The surface covered by the nanobody lay mainly along the strands of a bacterial sulfurtransferase of the TusA family. It took in a loop near the amino terminus, the strand that followed, and neighbouring strands bearing hydrophobic and polar side chains, with a helix to one side. All structures and binding outcomes described here came from computation, not from experiment.

Target sequence: MNPEREITATKNLRGVNCPMNLVYTKVAMAALKPGEVLEIILDNGPPINNVPGSVKKEGHEVLSQTQLTDGAWSVLVRKSPQTPKSP

Starting nanobody: QVQLVESGGGSVQAGGSLRLSCAASGQTSSLYYMGWFRQAPGKEREGVAALTIELGLRYYADSVKGRFTVSLDNAKNTVYLQMNSLKPEDTALYYCAAAKPGWVSIGSGRSPDYWGQGTQVTVSA

Predicted starting complex, target first:
Amino acid sequence: MNPEREITATKNLRGVNCPMNLVYTKVAMAALKPGEVLEIILDNGPPINNVPGSVKKEGHEVLSQTQLTDGAWSVLVRKSPQTPKSP
Amino acid sequence: QVQLVESGGGSVQAGGSLRLSCAASGQTSSLYYMGWFRQAPGKEREGVAALTIELGLRYYADSVKGRFTVSLDNAKNTVYLQMNSLKPEDTALYYCAAAKPGWVSIGSGRSPDYWGQGTQVTVSA
């Protein structure tokens, strides 16, 4: 199986601006087990430009970013096998 | 409003195969995913397999991986479930389901917005 084609959950964040889109992304990621994949749907512009980078800084893997017909983006994120060290 | 109509249920012996179909009609442009759930007597409804309509991202329950395949015919707004190597524990009422975009744990029986009437699948030992 190609894991990039399988997801566990999806979160529609159309219409949600920074910083709340990142807050909601972190909450959704917290509900996943390591290795599970979340789809996040983000608006074009600042959300797609900023949220994937923030997710990578949290230690998660961005598997793909695909633009949908309405101009929003489907971003697949795999939850890290390890919890990143906290400050 | 979306209407979901299932077909293809029935009885088979263990090791057999069945193919379920579900046709969607109405405001289908509002749908984000379609899929299949099942409920055995005395158990909670559980997600079996689903896919997202535009990108074809897939969900499968661990208990059916490698045996069941979900697919979509976009031209007909019809989702299929091919069930191979059936086991008695697959016996259940199978529901077609669909959801609008939102926050969805795809395997949760509380996530879909629309449900079919269900079609019975019975697998004899």

Residues are numbered sequentially along each chain, not by an antibody scheme. In the starting model, the binder's CDR2 and CDR3 loops formed backbone hydrogen bonds along target residues Arg5 to Asn12, while CDR1 reached target Glu39. Each mutant was made from, and compared with, the best binder so far, called the template.

## Mutant 1: Arg58 to Glu

Changing Arg58 to Glu in CDR2 was predicted to be harmful. The arginine had paired its backbone with target Arg5 and Ile7, despite the like charge of Arg5. Reversing the charge produced a different pose, with Glu58 bonded to target Thr10 instead.

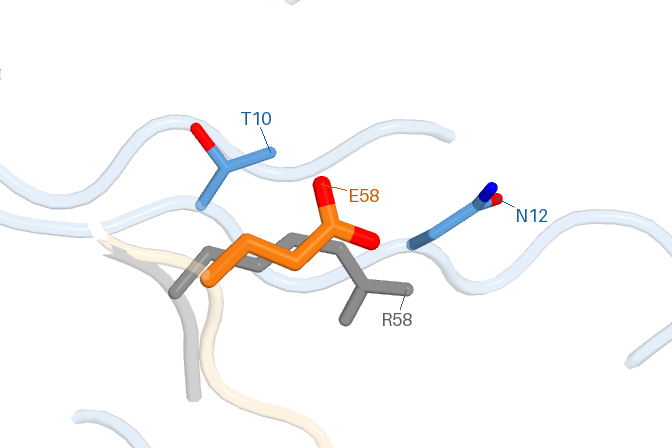
Arg58 (gray) to Glu (orange), with target Thr10 and Asn12 (blue) and the old binder laid onto the new pose. Throughout, dashed lines are the polar contacts of just the one model drawn; the text follows the consensus of the predictions, so the two can differ.

## Mutant 2: Pro101 to Asp

Pro101 to Asp in CDR3 gave a predicted loss. Proline had rested against target Asn12, which aspartate scarcely reached. Binder Gly102 also lost its backbone bond to Asn12, and Trp103 lost some packing, suggesting that the rigid ring had held the loop in shape.

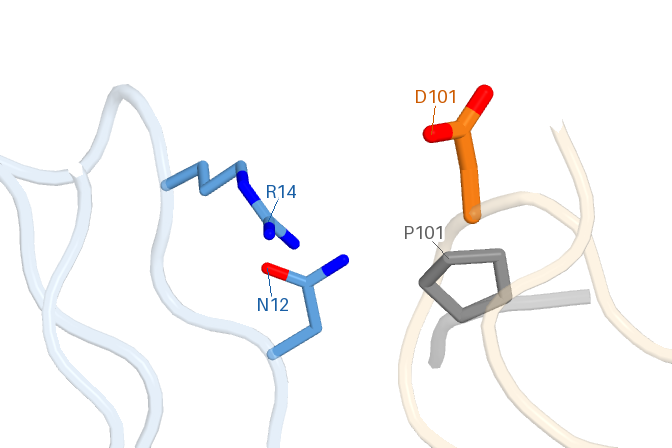
Pro101 to Asp, beside target Asn12 and Arg14.

## Mutant 3: Val104 to Ile, Ile106 to Leu

Together, Val104 to Ile and Ile106 to Leu were predicted to be helpful, and this mutant became the template. Both CDR3 positions kept their packing and backbone bonds along target Ile7 to Thr10, while binder Tyr32 gained packing against target Glu39. The reshaped aliphatic side chains may have fitted better, though neither could be credited alone.

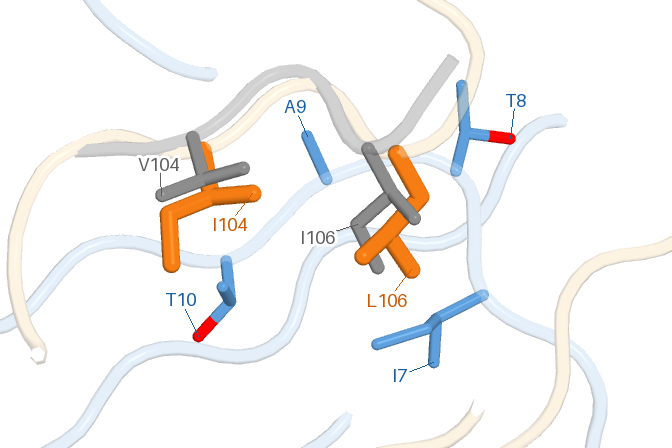
Val104 to Ile and Ile106 to Leu, along target Ile7 to Thr10.

## Mutant 4: Leu106 to Val

Leu106 to Val underperformed in silico. The shorter, beta-branched valine retained leucine's contacts with target Ile7 and Thr8 and even added Ala9, so the contacts did not explain the loss.

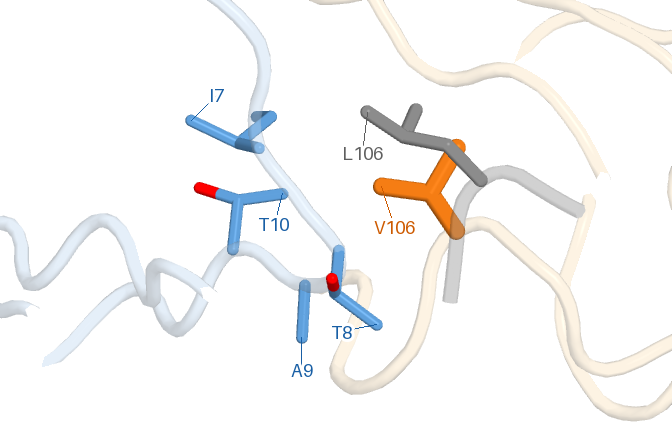
Leu106 to Val, along target Ile7 to Thr10.

## Mutant 5: Leu57 to Phe, Gly102 to Pro

Combining Leu57 to Phe in CDR2 with Gly102 to Pro in CDR3 brought a large predicted loss. Phenylalanine touched the same target residues as leucine. Proline, which lacks an amide hydrogen, still bonded to target Asn12 but without glycine's backbone-to-backbone pairing, and binder Trp103 came away from target Lys11 and Ala28. CDR3 may have been distorted, although this mutant could not separate the two effects.

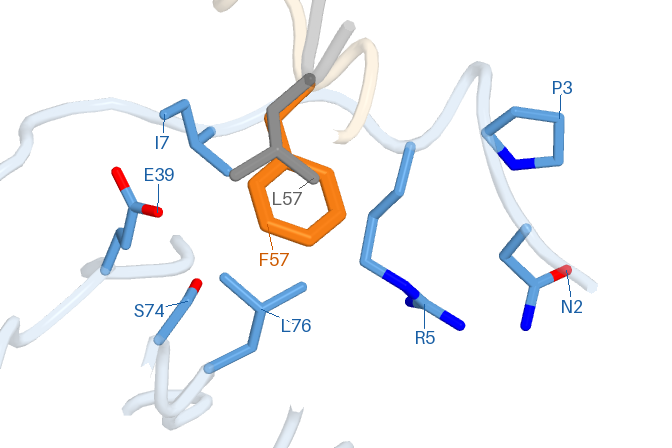
Leu57 to Phe, among target Arg5, Ile7, Glu39 and Leu76.

## Mutant 6: Tyr32 to Phe

Tyr32 to Phe in CDR1 was expected to hurt. The ring still lay against target Thr10 and Ile41, but both the hydrogen bond and the packing with Glu39 disappeared. The hydroxyl, a good donor to a carboxylate, probably accounted for tyrosine's advantage.

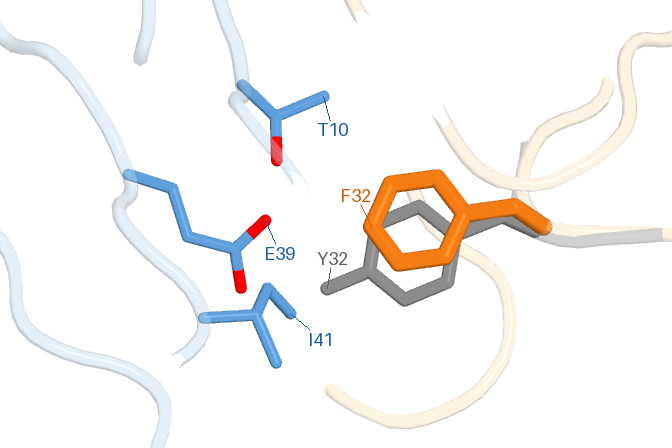
Tyr32 to Phe, with target Thr10, Glu39 and Ile41.

## Mutant 7: Leu55 to Ile, Ser105 to Trp

The mutant carrying Leu55 to Ile in CDR2 and Ser105 to Trp in CDR3 was expected to be a much weaker binder. Leucine had covered target Thr66 and Leu68, while serine had only grazed Thr8 and Ala9. No reliable pose emerged, leaving it unclear whether altered branching, added bulk or both were responsible.

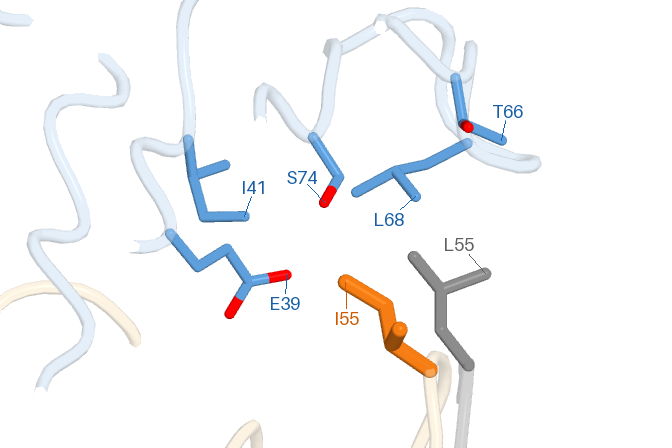
Leu55 to Ile, near target Thr66 and Leu68.

## Mutant 8: Glu54 to Arg

Glu54 to Arg in CDR2 was predicted to be very harmful. Glutamate had leaned on target Leu68 and hydrogen-bonded to both the backbone and side chain of Thr69. Arginine cannot accept hydrogen bonds as a carboxylate does, which may explain why the mutant could not be placed with confidence.

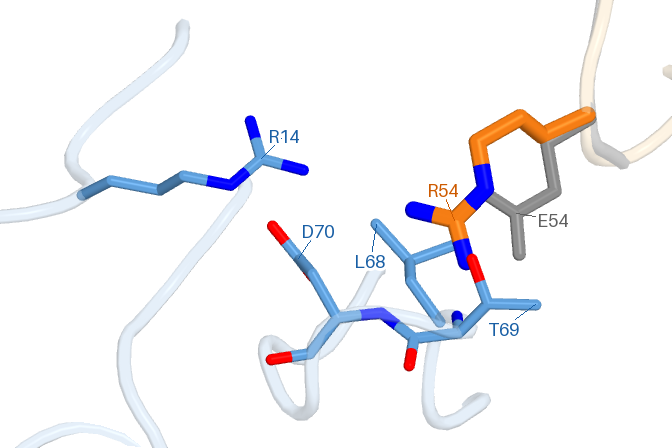
Glu54 to Arg, laid onto the earlier pose near target Leu68 and Thr69.

## Mutant 9: Trp103 to Thr, Leu106 to Trp

Trp103 to Thr with Leu106 to Trp, both in CDR3, underperformed badly in silico. The indole at 103 had spanned target Ala9, Thr10, Lys11, Ala28 and Leu38, whereas threonine reached only Lys11. The new tryptophan at 106 exchanged target Ile7 for Ala9, and the loop lost its hold on Asn12. Bulk at one position apparently did not replace bulk at the other.

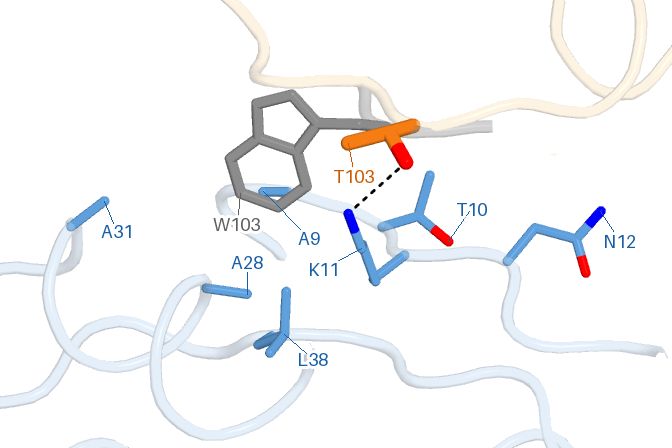
Trp103 to Thr, with target Ala9 to Asn12, Ala28 and Leu38.

## Mutant 10: Leu57 to Phe

Alone, Leu57 to Phe was predicted to be harmless, but it offered no gain and was not retained. The ring took over leucine's packing against target Arg5, Ile7, Glu39 and Leu76, although binder Tyr32 lost touch with target Ile41. This tolerance implicated Pro102, alone or in combination, in the loss seen with mutant 5.

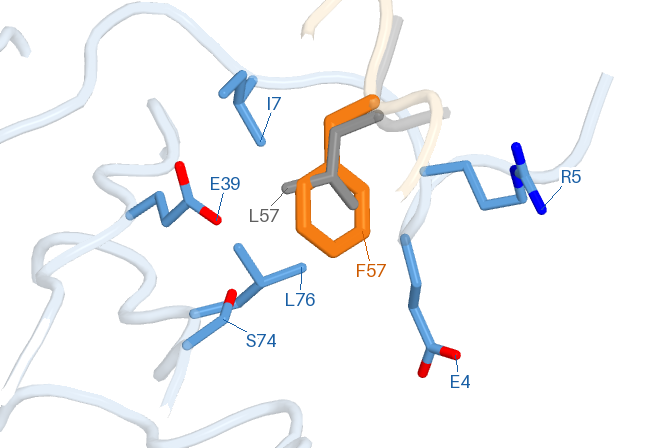
Leu57 to Phe, with target Arg5, Ile7, Glu39 and Leu76.

## Mutant 11: Pro101 to Ser

Pro101 to Ser was expected to weaken binding. Like aspartate, serine made little contact with target Asn12. Backbone bonds from binder Gly102 and Ile104 to the target strand vanished, as did the salt bridge between framework Lys65 and target Glu6. Again, proline seemed to have organised the loop.

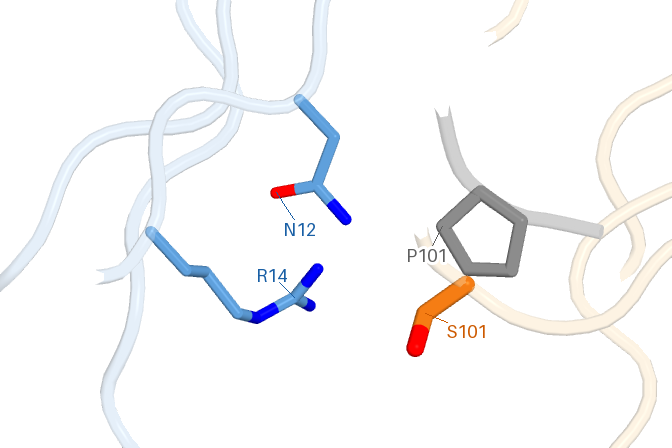
Pro101 to Ser, beside target Asn12 and Arg14.

## Mutant 12: Tyr32 to Lys, Leu55 to Phe

Tyr32 to Lys with Leu55 to Phe produced a large predicted loss. Lysine removed the ring that had covered target Thr10 and Ile41, and phenylalanine enlarged the side chain beside Thr66 and Leu68. Without a dependable pose, their contributions remained unresolved.

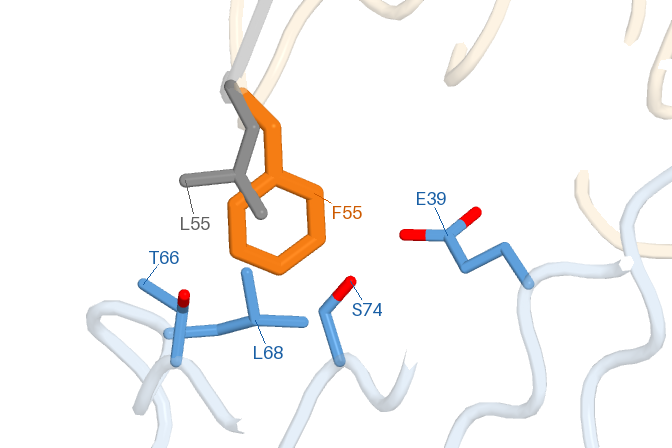
Leu55 to Phe, laid onto the earlier pose near target Thr66 and Leu68.

## Mutant 13: Tyr32 to Thr, Leu57 to Thr

Tyr32 to Thr and Leu57 to Thr were together expected to hurt severely. Both original residues had packed against target Glu39 and nearby hydrophobic side chains, Ile41 for one and Ile7 and Leu76 for the other. Two small polar threonines probably covered this surface poorly, but the binding mode was uncertain.

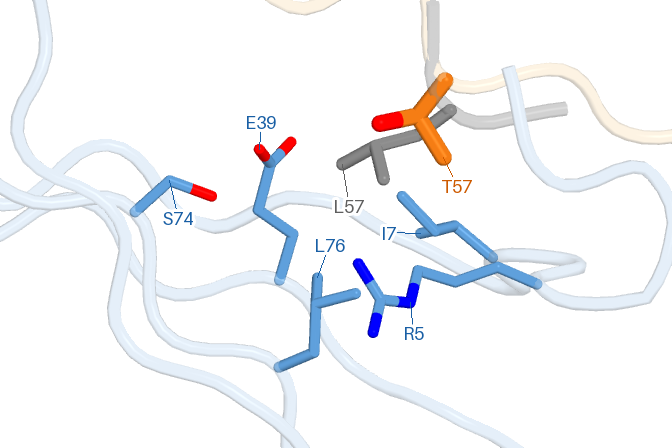
Leu57 to Thr, with target Ile7, Glu39 and Leu76.

## Mutant 14: Arg58 to Ile, Ile104 to Val

Arg58 to Ile, paired with the reversion of Ile104 to Val, underperformed in silico. Both positions kept their backbone bonds, but isoleucine lacked arginine's contact with target Glu4. Losing a positive charge near that acid, shrinking the side chain on target Thr10, or both could have mattered.

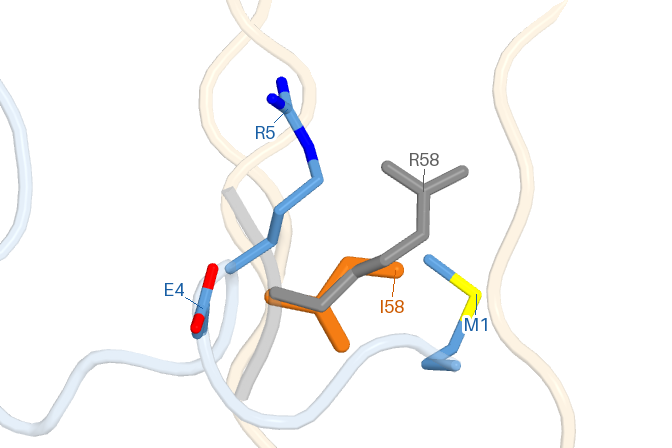
Arg58 to Ile, near target Met1, Glu4 and Arg5.

## Mutant 15: Leu57 to Pro, Arg58 to Phe

Leu57 to Pro with Arg58 to Phe was predicted to be strongly harmful. This CDR2 segment had paired its backbone with target Arg5 and Ile7, and the mutant had no well-defined placement. Proline might have bent the segment, while phenylalanine removed the charge beside target Glu4.

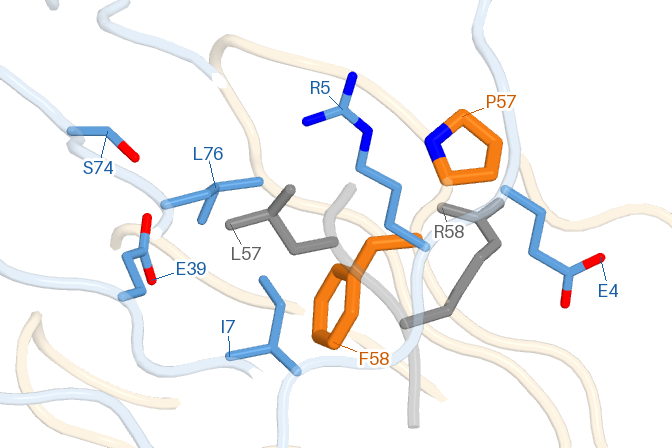
Leu57 to Pro and Arg58 to Phe, with target Glu4, Arg5 and Ile7.

## Mutant 16: Pro101 to Phe, Trp103 to Tyr

With Pro101 to Phe and Trp103 to Tyr, the nanobody was expected to be a far weaker binder. Phenylalanine found no lasting contact, and Gly102 lost its bond to target Asn12. Tyrosine still covered target Ala9 to Lys11 but missed Ala28 and Leu38. Loop shape and aromatic reach may both have suffered.

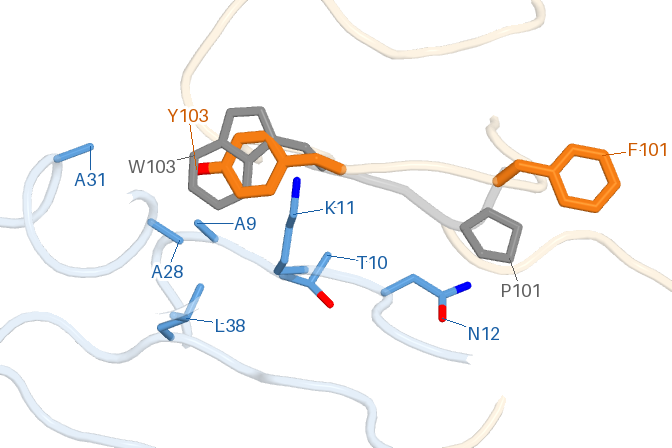
Pro101 to Phe and Trp103 to Tyr, with target Ala9 to Asn12, Ala28 and Leu38.

## Mutant 17: Ser105 to Leu

Ser105 to Leu gave a predicted gain and entered the template. Like serine, leucine only brushed target Thr8 and Ala9, and binder Tyr32 lost its packing against target Glu39. Extra nonpolar surface at the rim may have helped, but the contacts offered no clear explanation.

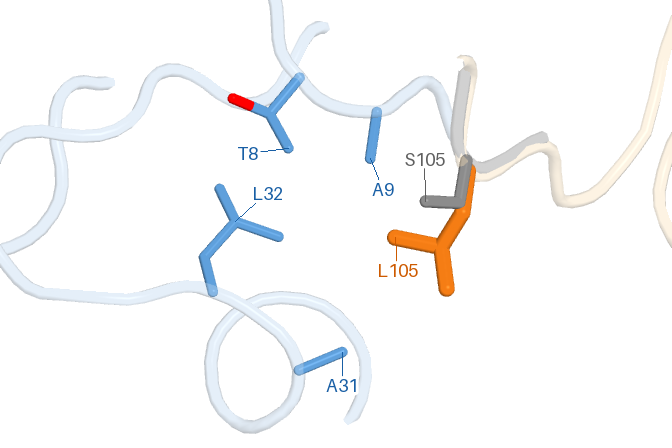
Ser105 to Leu, near target Thr8, Ala9, Ala31 and Leu32.

## Mutant 18: Tyr33 to Val

Tyr33 to Val in CDR1 outperformed the template in silico and was carried forward. Tyrosine had made no consistent contact, and valine only skimmed target Thr10. Elsewhere, binder Tyr32 regained its packing against target Glu39 and Arg58 formed a salt bridge with target Glu4, while Leu57 left target Arg5. The benefit was therefore probably indirect.

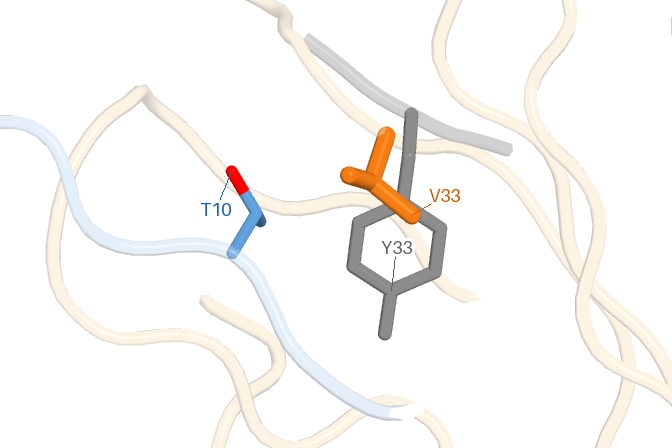
Tyr33 to Val, near target Thr10.

## Mutant 19: Tyr59 to Ser

Tyr59 to Ser in CDR2 gave a large predicted loss. Serine packed against target Ile7 and hydrogen-bonded to its backbone, where tyrosine had hardly made contact. These added contacts did not explain the result; the ring may have supported the binder's own structure.

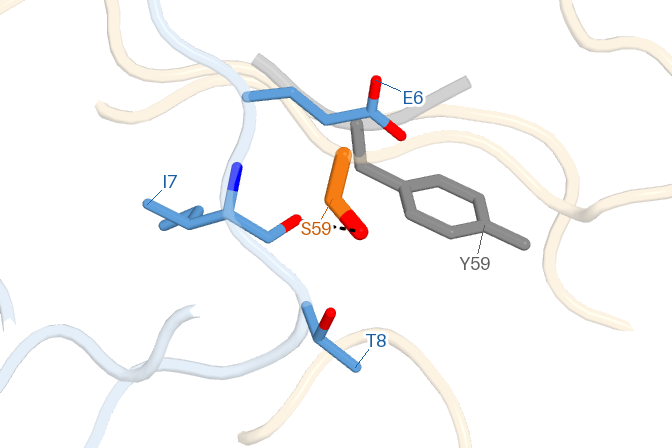
Tyr59 to Ser, beside target Glu6, Ile7 and Thr8.

## The resulting design

Mutant 18 was the best design overall and far outperformed the starting nanobody in silico, with a confidently modelled interface. It carried Tyr33 to Val, Val104 to Ile, Ser105 to Leu and Ile106 to Leu.

Final sequence: QVQLVESGGGSVQAGGSLRLSCAASGQTSSLYVMGWFRQAPGKEREGVAALTIELGLRYYADSVKGRFTVSLDNAKNTVYLQMNSLKPEDTALYYCAAAKPGWILLGSGRSPDYWGQGTQVTVSA

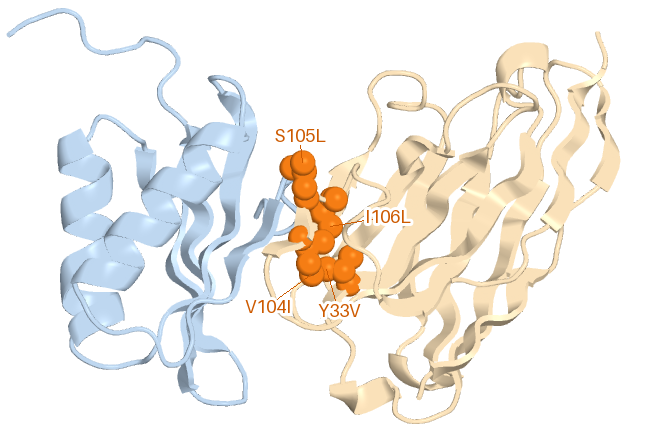
The final complex, with the target pale blue, the binder pale orange and side chains differing from the start as orange spheres.

The predictions favored a binder that paired its backbone with target Arg5 to Asn12 through positions 58, 102, 104 and 106. In CDR3 they favored proline and glycine at 101 and 102, a broad tryptophan at 103 reaching from strand to helix, and aliphatic isoleucine, leucine and leucine at 104 to 106. The preferred polar partners were Tyr32 for target Glu39, Glu54 for target Thr69 and Arg58 for target Glu4. Leucine at binder position 55 and leucine or phenylalanine at 57 covered the neighbouring strands, while Val33 and Tyr59 were preferred despite little direct contact.

The predictions argued against reversing the charge at 54 or 58, removing the hydroxyl at 32, replacing Pro101, and shrinking Leu106 or Tyr59. Proline at 57 or 102 and substitutes for Leu55 or Trp103 were also disfavored, although that evidence came only from double mutants.